Shaping a minibinder for a Vibrio Aha1-like protein

How does a small helical protein grip a surface that is mostly charged? This site offers acidic loops, acidic and basic helical patches, and a proline and a phenylalanine as nonpolar footholds. Any charge a binder covers loses water and needs a partner in return.

The target is a Vibrio protein containing an Activator of Hsp90 ATPase homologue 1/2-like C-terminal domain: MSAQRGYAALKLQREFRTDGKTLFEAWTQSTMLSRWFGPQEHDVLTASINAVQGGQYKIVLRSPEGGEISHFGEYVVVDPHVHLVFTWVLANQDCGGCADQDTSTLVTLRFEQLDSKLTRLTLLHEKLPDQKAYERHKFGWSSSLDSLEDILQSISQ

The starting binder has 85 residues: GIAEFRYDRPVSPARFRELFREAVRRAEEAVRELARRDPREAARYQRWFDFLIGEVESRAGDPAESGQALGSLIVVVLRLREALA

Structure prediction before any mutation:
């Protein structure tokens, strides 16, 4: 039996009771993103987001045990209310301040408005280097999206 | 008990296993209690605890990573217990 361990794309799909504009803004406006981003019991310490093609973002989280986690990258596609593509540099890369190719992964978000108050998000995370990265991001995205659902429910009519 | 664990202070392997076993037991109790009043939220905590337990076990050869995972498990269990009280 061979150990078939390789890169696998992560795909998650969720429906949110909100319109496409609001859902897109939750990902692209730092004030909204700061309220939900990160796994359960993580706090956003800072979020700097410039959601234009070629713009950069950096989000710093505090874990429950007190550690800090940074997520950063740049926007490849920003198509308002429909499509967002950004790079995602894996934490602890050696490259001191550069967010680039050796460790960069790719996240694609598609926003499909199904109804005036119902939007489907599809998240595809590619170039994850191993099963540890895959499992950690599957959990982290799933938990973050639960928090997003809660925040959107609290502000929606 | 588990409340005194610090992920950045070494403990013996035997003590680590004891703390881990206790944290798991208390996580299971907390999820059962939460499930009686909020099954959806209990399922979210169950997924988180399962993930952290797996991290402690799969990272056993790396004390920093396994310690961080145990630290997160303990903090979250204690916070959930406090919220249920």
């Amino acid at each position: 039996m061979s150990a078939q361990r390789g890169y696998a794309a992560l795909k998650l799909q969720r429906e949110f009771r909100t319109d496409g504009k609001t859902l897109f803004e939750a990902w692209t406006q730092s004030t909204m993103l700061s309220r939900w981003f990160g796994p359960q019991e993580h706090d956003v310490l800072t979020a700097s987001i410039n959601a234009v093609q070629g713009g950069q973002y950096k989000i710093v989280l505090r874990s429950p045990e007190g550690g800090e986690i940074s997520h950063f990258g740049e926007y490849v596609v920003v198509d308002p209310h429909v499509h967002l593509v950004f790079t995602w540099v894996l934490a602890n890369q050696d490259c001191g301040g550069c967010a680039d190719q050796d460790t960069s992964t790719l996240v694609t978000l598609r926003f499909e408005q199904l109804d005036s108050k119902l939007t489907r998000l599809t998240l595809l995370h590619e170039k994850l280097p191993d099963q540890k990265a895959y499992e950690r991001h599957k959990f982290g995205w799933s938990s973050s999206l639960d928090s997003l659902e809660d925040i959107l429910q609290s502000i929606s009519q | 008990g588990i409340a005194e664990f610090r992920y950045d202070r070494p403990v013996s392997p035997a003590r680590f296993r004891e703390l881990f076993r206790e944290a798991v037991r208390r996580a299971e109790e907390a999820v059962r209690e939460l499930a009686r009043r909020d099954p959806r939220e209990a399922a979210r905590y169950q997924r988180w605890f399962d993930f952290l337990i797996g991290e402690v076990e799969s990272r056993a050869g790396d004390p920093a990573e396994s310690g961080q995972a145990l630290g997160s498990l303990i903090v979250v269990v204690l916070r959930l217990r406090e919220a249920l009280a």

Its second and third helices face the target. Each design mutates the baseline, the best binder so far, and is compared with it. All structures and outcomes here are computer predictions, not measurements.

Problem: Should W48Q/Q68M bind worse than the baseline?

Solution: Yes, predicted binding is far worse. Binder Trp48, on helix 2, lies against target Gln40, Glu41, Pro64 and Phe139, while Gln68, on helix 3, has no steady partner. The variant cannot be placed reliably. Losing the broad ring may matter, but the mutations are not separated.

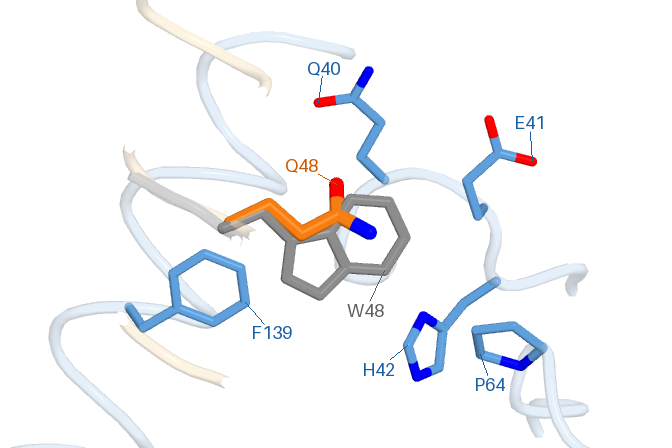
W48Q on the earlier pose, with the old side chain gray, the new orange, and target Gln40, Glu41, Pro64 and Phe139 blue. Dashes in these pictures mark polar contacts in a single prediction; the text counts only contacts that most of the models share.

Problem: Would binding be better or worse after Q68R alone?

Solution: Far worse, the model says. A positive charge replaces a largely unengaged glutamine, and no dependable binding mode remains. The contacts do not explain why.

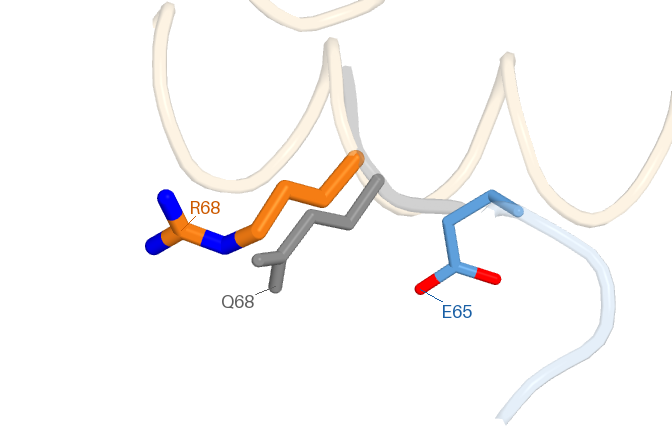
Q68R on the earlier pose, near target Glu65.

Problem: Should F51V/E55Y be avoided?

Solution: Yes, predicted binding drops. On helix 2, Phe51 covers target Arg136 and Phe139, and binder Glu55 forms a salt bridge with that arginine. Without the ring and the charge, the binder sits differently: both new residues touch target Leu106, and the tyrosine also reaches Thr108, Leu124 and Glu126.

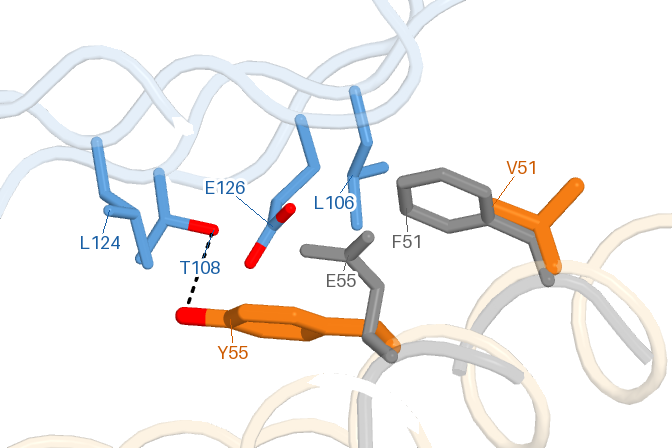
F51V/E55Y near target Leu106, Thr108, Leu124 and Glu126, with the old binder overlaid on the new pose.

Problem: What happens when the binder carries R59K?

Solution: Modelled binding deteriorates sharply. Arg59, on helix 2, rests against target Lys132 despite their like charges. Lysine keeps the charge, yet the complex becomes uncertain, for no evident reason.

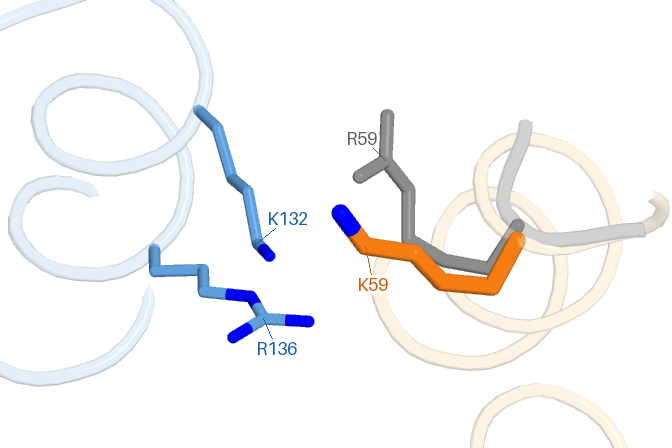
R59K on the earlier pose, near target Lys132 and Arg136.

Problem: Is Y45K likely to bind worse than the baseline?

Solution: No, it is predicted to bind better. Tyr45, on helix 2, hydrogen-bonds to target Gln40 and Glu41. Lysine instead makes a salt bridge with that glutamate, plausibly a better match for an acidic loop. Binder Ser72 also gains contact with target Pro64, while the binder's own Glu41 loses its hydrogen bond to target Gln40. Y45K joins the baseline.

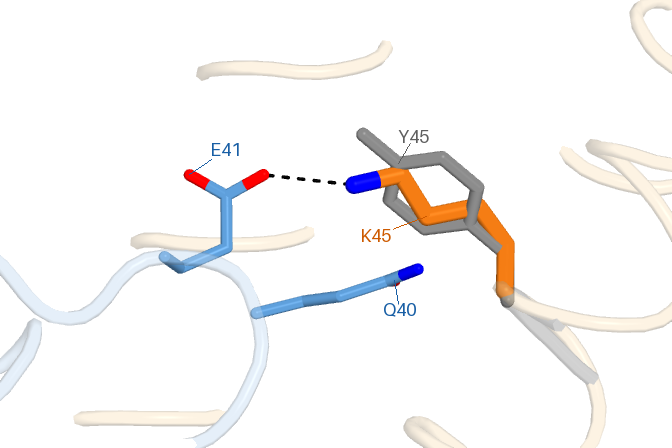
Y45K beside target Gln40 and Glu41.

Problem: Would V75R help or hurt?

Solution: It hurts computed binding. At this helix 3 position, both valine and arginine touch target Pro64. Arginine gains no salt bridge, so it probably brings an unrewarded charge to a nonpolar contact.

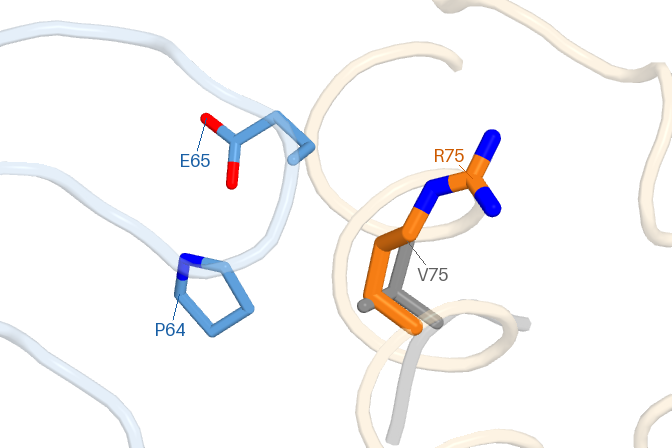
V75R beside target Pro64 and Glu65.

Problem: Should W48L/Q68R be avoided?

Solution: No, it boosts predicted binding. In this baseline Trp48 touches target Pro39, His42 and Phe139; leucine keeps Phe139 and meets Gln40 and Glu41. Binder Arg68 settles against target Glu65, which glutamine only grazes, although the binder's own Glu65 loses its salt bridges to target Lys132 and Arg136. Since Q68R fares badly in the starting binder, its effect seems to depend on the surrounding residues. Both mutations are carried forward.

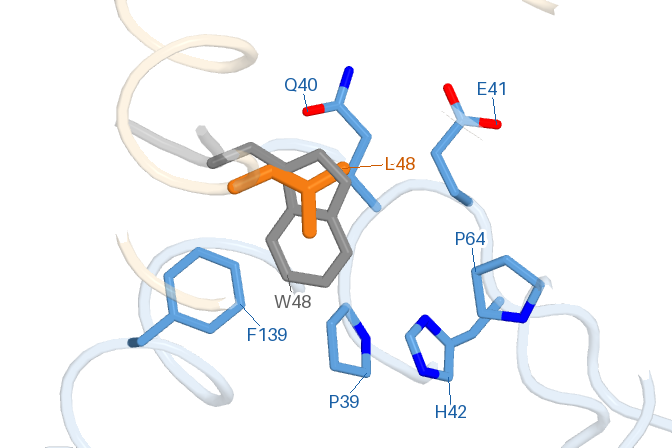
W48L among target Pro39, Gln40, Glu41, His42 and Phe139.

Problem: What does R44A/S72D do to binding?

Solution: Predicted binding falls steeply, with no trustworthy placement. Alanine removes the salt bridges from Arg44, on helix 2, to target Asp146, Glu149 and Asp150. On helix 3, aspartate puts an acid where Ser72 hydrogen-bonds to target Glu65, inviting repulsion. Either mutation could be responsible.

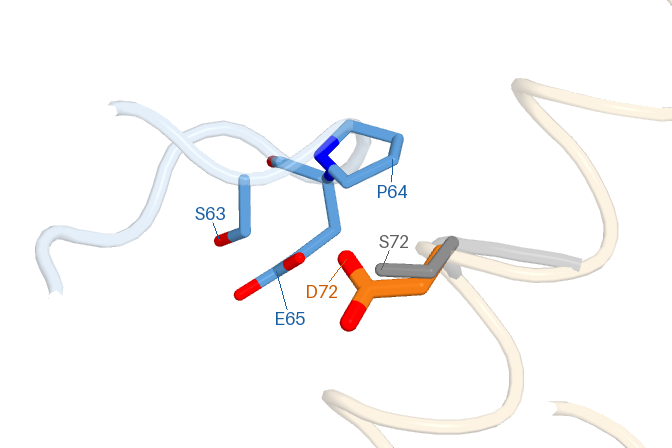
S72D on the earlier pose, near target Ser63, Pro64 and Glu65.

Problem: Should S72I bind worse than the baseline?

Solution: Yes, by prediction. Isoleucine touches target Pro64 and Glu65 but cannot replace serine's hydrogen bonds to that glutamate's backbone and side chain. Added nonpolar contact apparently does not repay their loss.

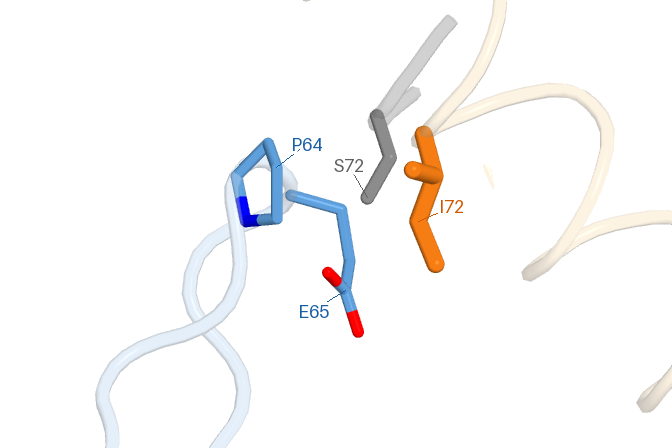
S72I beside target Pro64 and Glu65.

Problem: Would binding be better or worse after R40Y/K45Y?

Solution: Far worse in the model, which finds no convincing complex. Two helix 2 charges disappear together: Arg40 pairs with target Glu149 and Asp150, and binder Lys45 with target Glu41. Tyrosines cannot make those salt bridges, a likely cause.

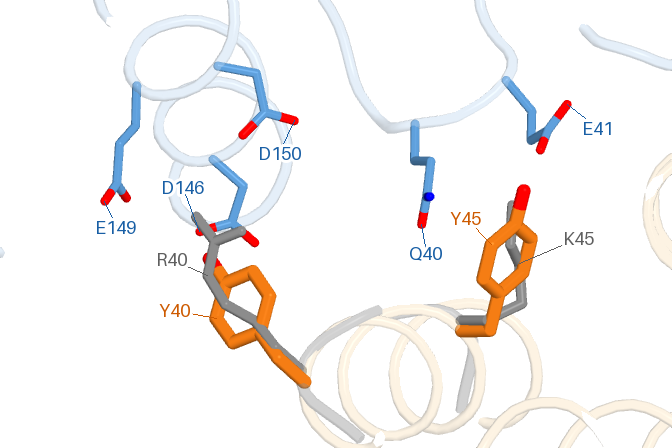
R40Y/K45Y on the earlier pose, near target Gln40, Glu41, Glu149 and Asp150.

Problem: Should S72Y be avoided?

Solution: Yes, expected binding drops. Tyrosine reaches target His42 and the backbone of Gln40, and still touches Pro64, but gives up the hydrogen bonds to target Glu65. A small hydroxyl side chain seems to fit this loop better.

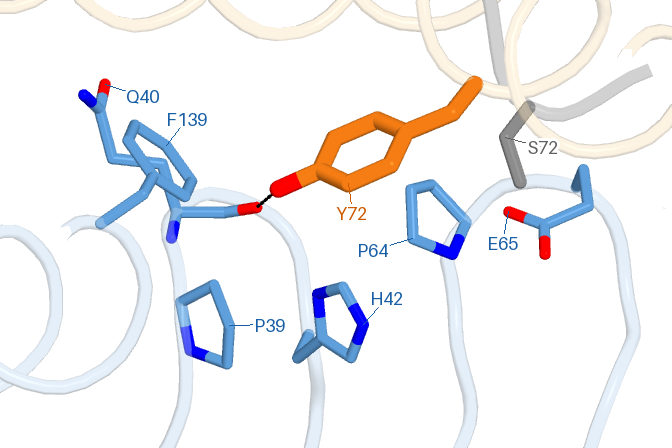
S72Y among target Gln40, His42, Pro64 and Glu65.

Problem: What happens with F51D?

Solution: Modelled binding deteriorates greatly, and the binder has no clear seat. Aspartate might in principle pair with target Arg136, but it removes the ring lying against that residue and Phe139. Broad nonpolar contact appears to matter more here than opposite charge.

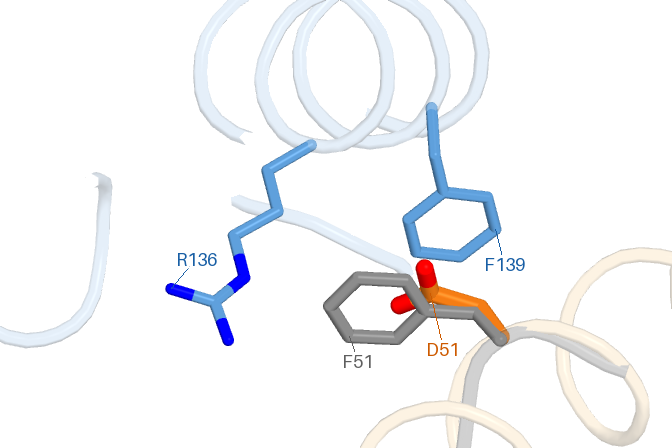
F51D on the earlier pose, near target Arg136 and Phe139.

Problem: Is R44N/S72Y likely to bind worse than the baseline?

Solution: Yes, predicted binding is far worse. The binder moves, with Asn44 only brushing target Gln56 and Glu74, and binder Tyr72 lying on target Val76, Val77 and Val85. S72Y alone costs less, which suggests that the salt bridges of binder Arg44 help hold the original arrangement.

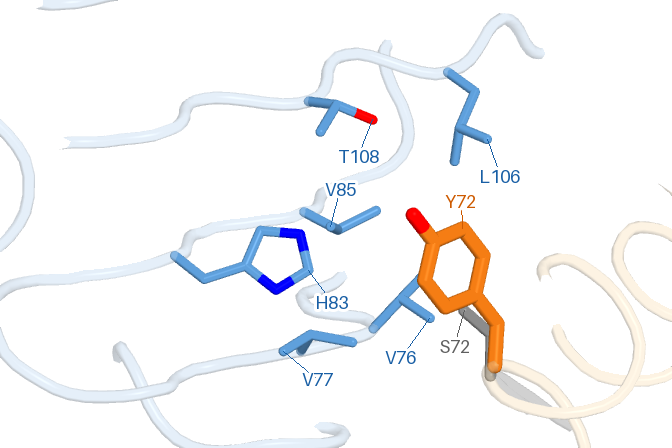
S72Y near target Val76, Val77 and Val85, with the old binder overlaid on the new pose.

Problem: Would the binder do better or worse with V76I?

Solution: Far worse, as computed. On helix 3, isoleucine touches target Glu41 and Pro64 just as valine does. Binder Leu48 loses contact with target Glu41, while binder Arg68 gains a salt bridge to target Glu65. Crowding is possible, but these changes do not explain so large a loss.

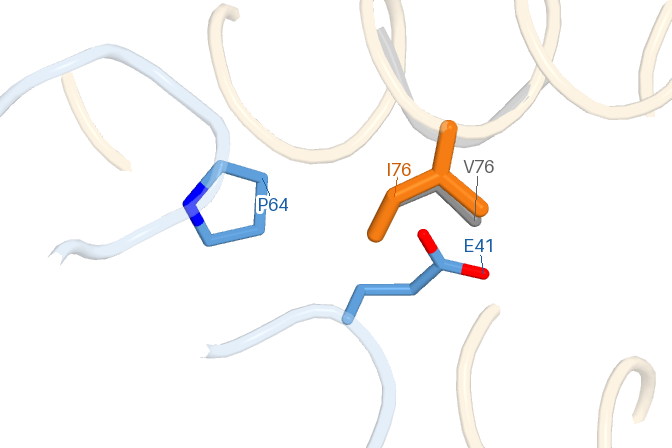
V76I beside target Glu41 and Pro64.

Problem: Should R59G be avoided?

Solution: No, it improves predicted binding. In this baseline Arg59 hydrogen-bonds to the backbone of target Gln93 but sits near the like charge of Arg136. Glycine has no steady contact, and binder Glu65 regains its salt bridges to target Lys132 and Arg136. Relief of repulsion is a reasonable inference, and one that lysine would not offer. R59G joins the baseline.

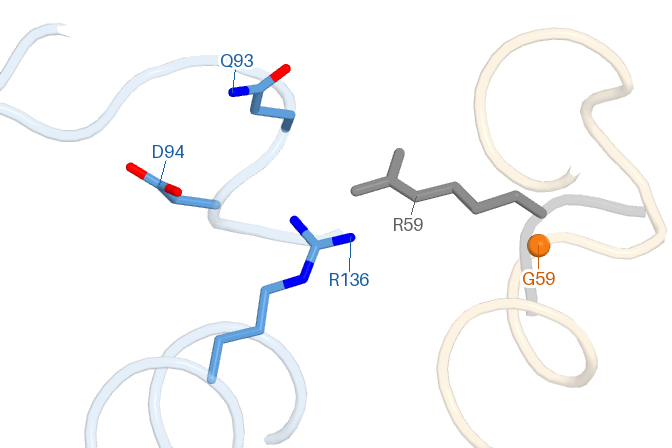
R59G near target Gln93, Asp94 and Arg136.

Problem: What happens when the binder carries R47P?

Solution: Binding is expected to deteriorate. Proline touches target Phe139 but gives up arginine's salt bridge to Asp146, and binder Arg40 loses its bridge to target Glu149. Lacking a backbone NH, proline may also distort helix 2.

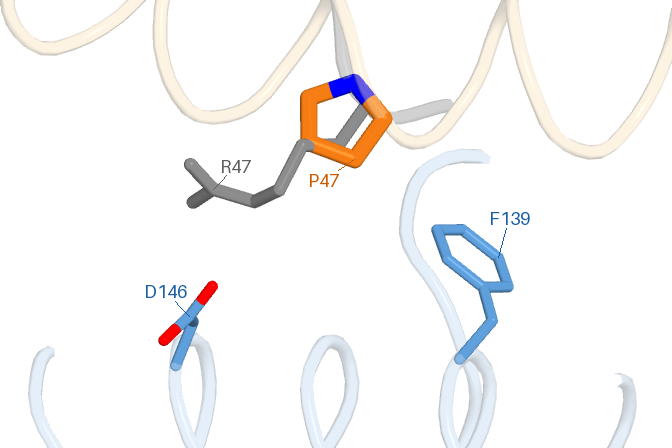
R47P beside target Phe139 and Asp146.

The best design carries Y45K/W48L/R59G/Q68R and is predicted to bind far better than the start, with a confidently modelled interface: GIAEFRYDRPVSPARFRELFREAVRRAEEAVRELARRDPREAARKQRLFDFLIGEVESGAGDPAESGRALGSLIVVVLRLREALA

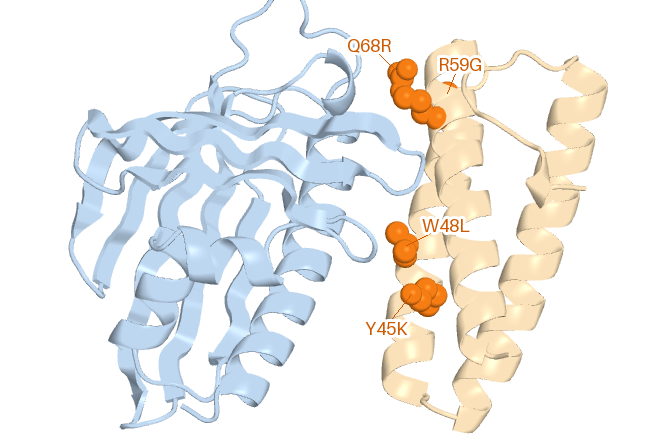
The final complex, with the target pale blue, the binder pale orange and the mutated side chains as orange spheres.

The predictions favor a binder whose charges mirror the target's. Binder Arg40, Arg44 and Arg47 face the acidic patch of target Asp146, Glu149 and Asp150, while binder Lys45 and Arg79 pair with target Glu41. Binder Glu55 and Glu65 answer the basic patch of target Lys132 and Arg136, near which binder position 59 does better with glycine than with a positive side chain.

Between these charges, the predictions favor binder Phe51 and Leu48 against target Phe139, the leucine tested only together with Arg68. Around target Pro64 they favor compact binder residues: valines at 75 and 76 and a hydrogen-bonding serine at 72. They disfavor enlarging those three, replacing the ring at 51, putting proline at 47, or stripping the positive charges that face the target's acids.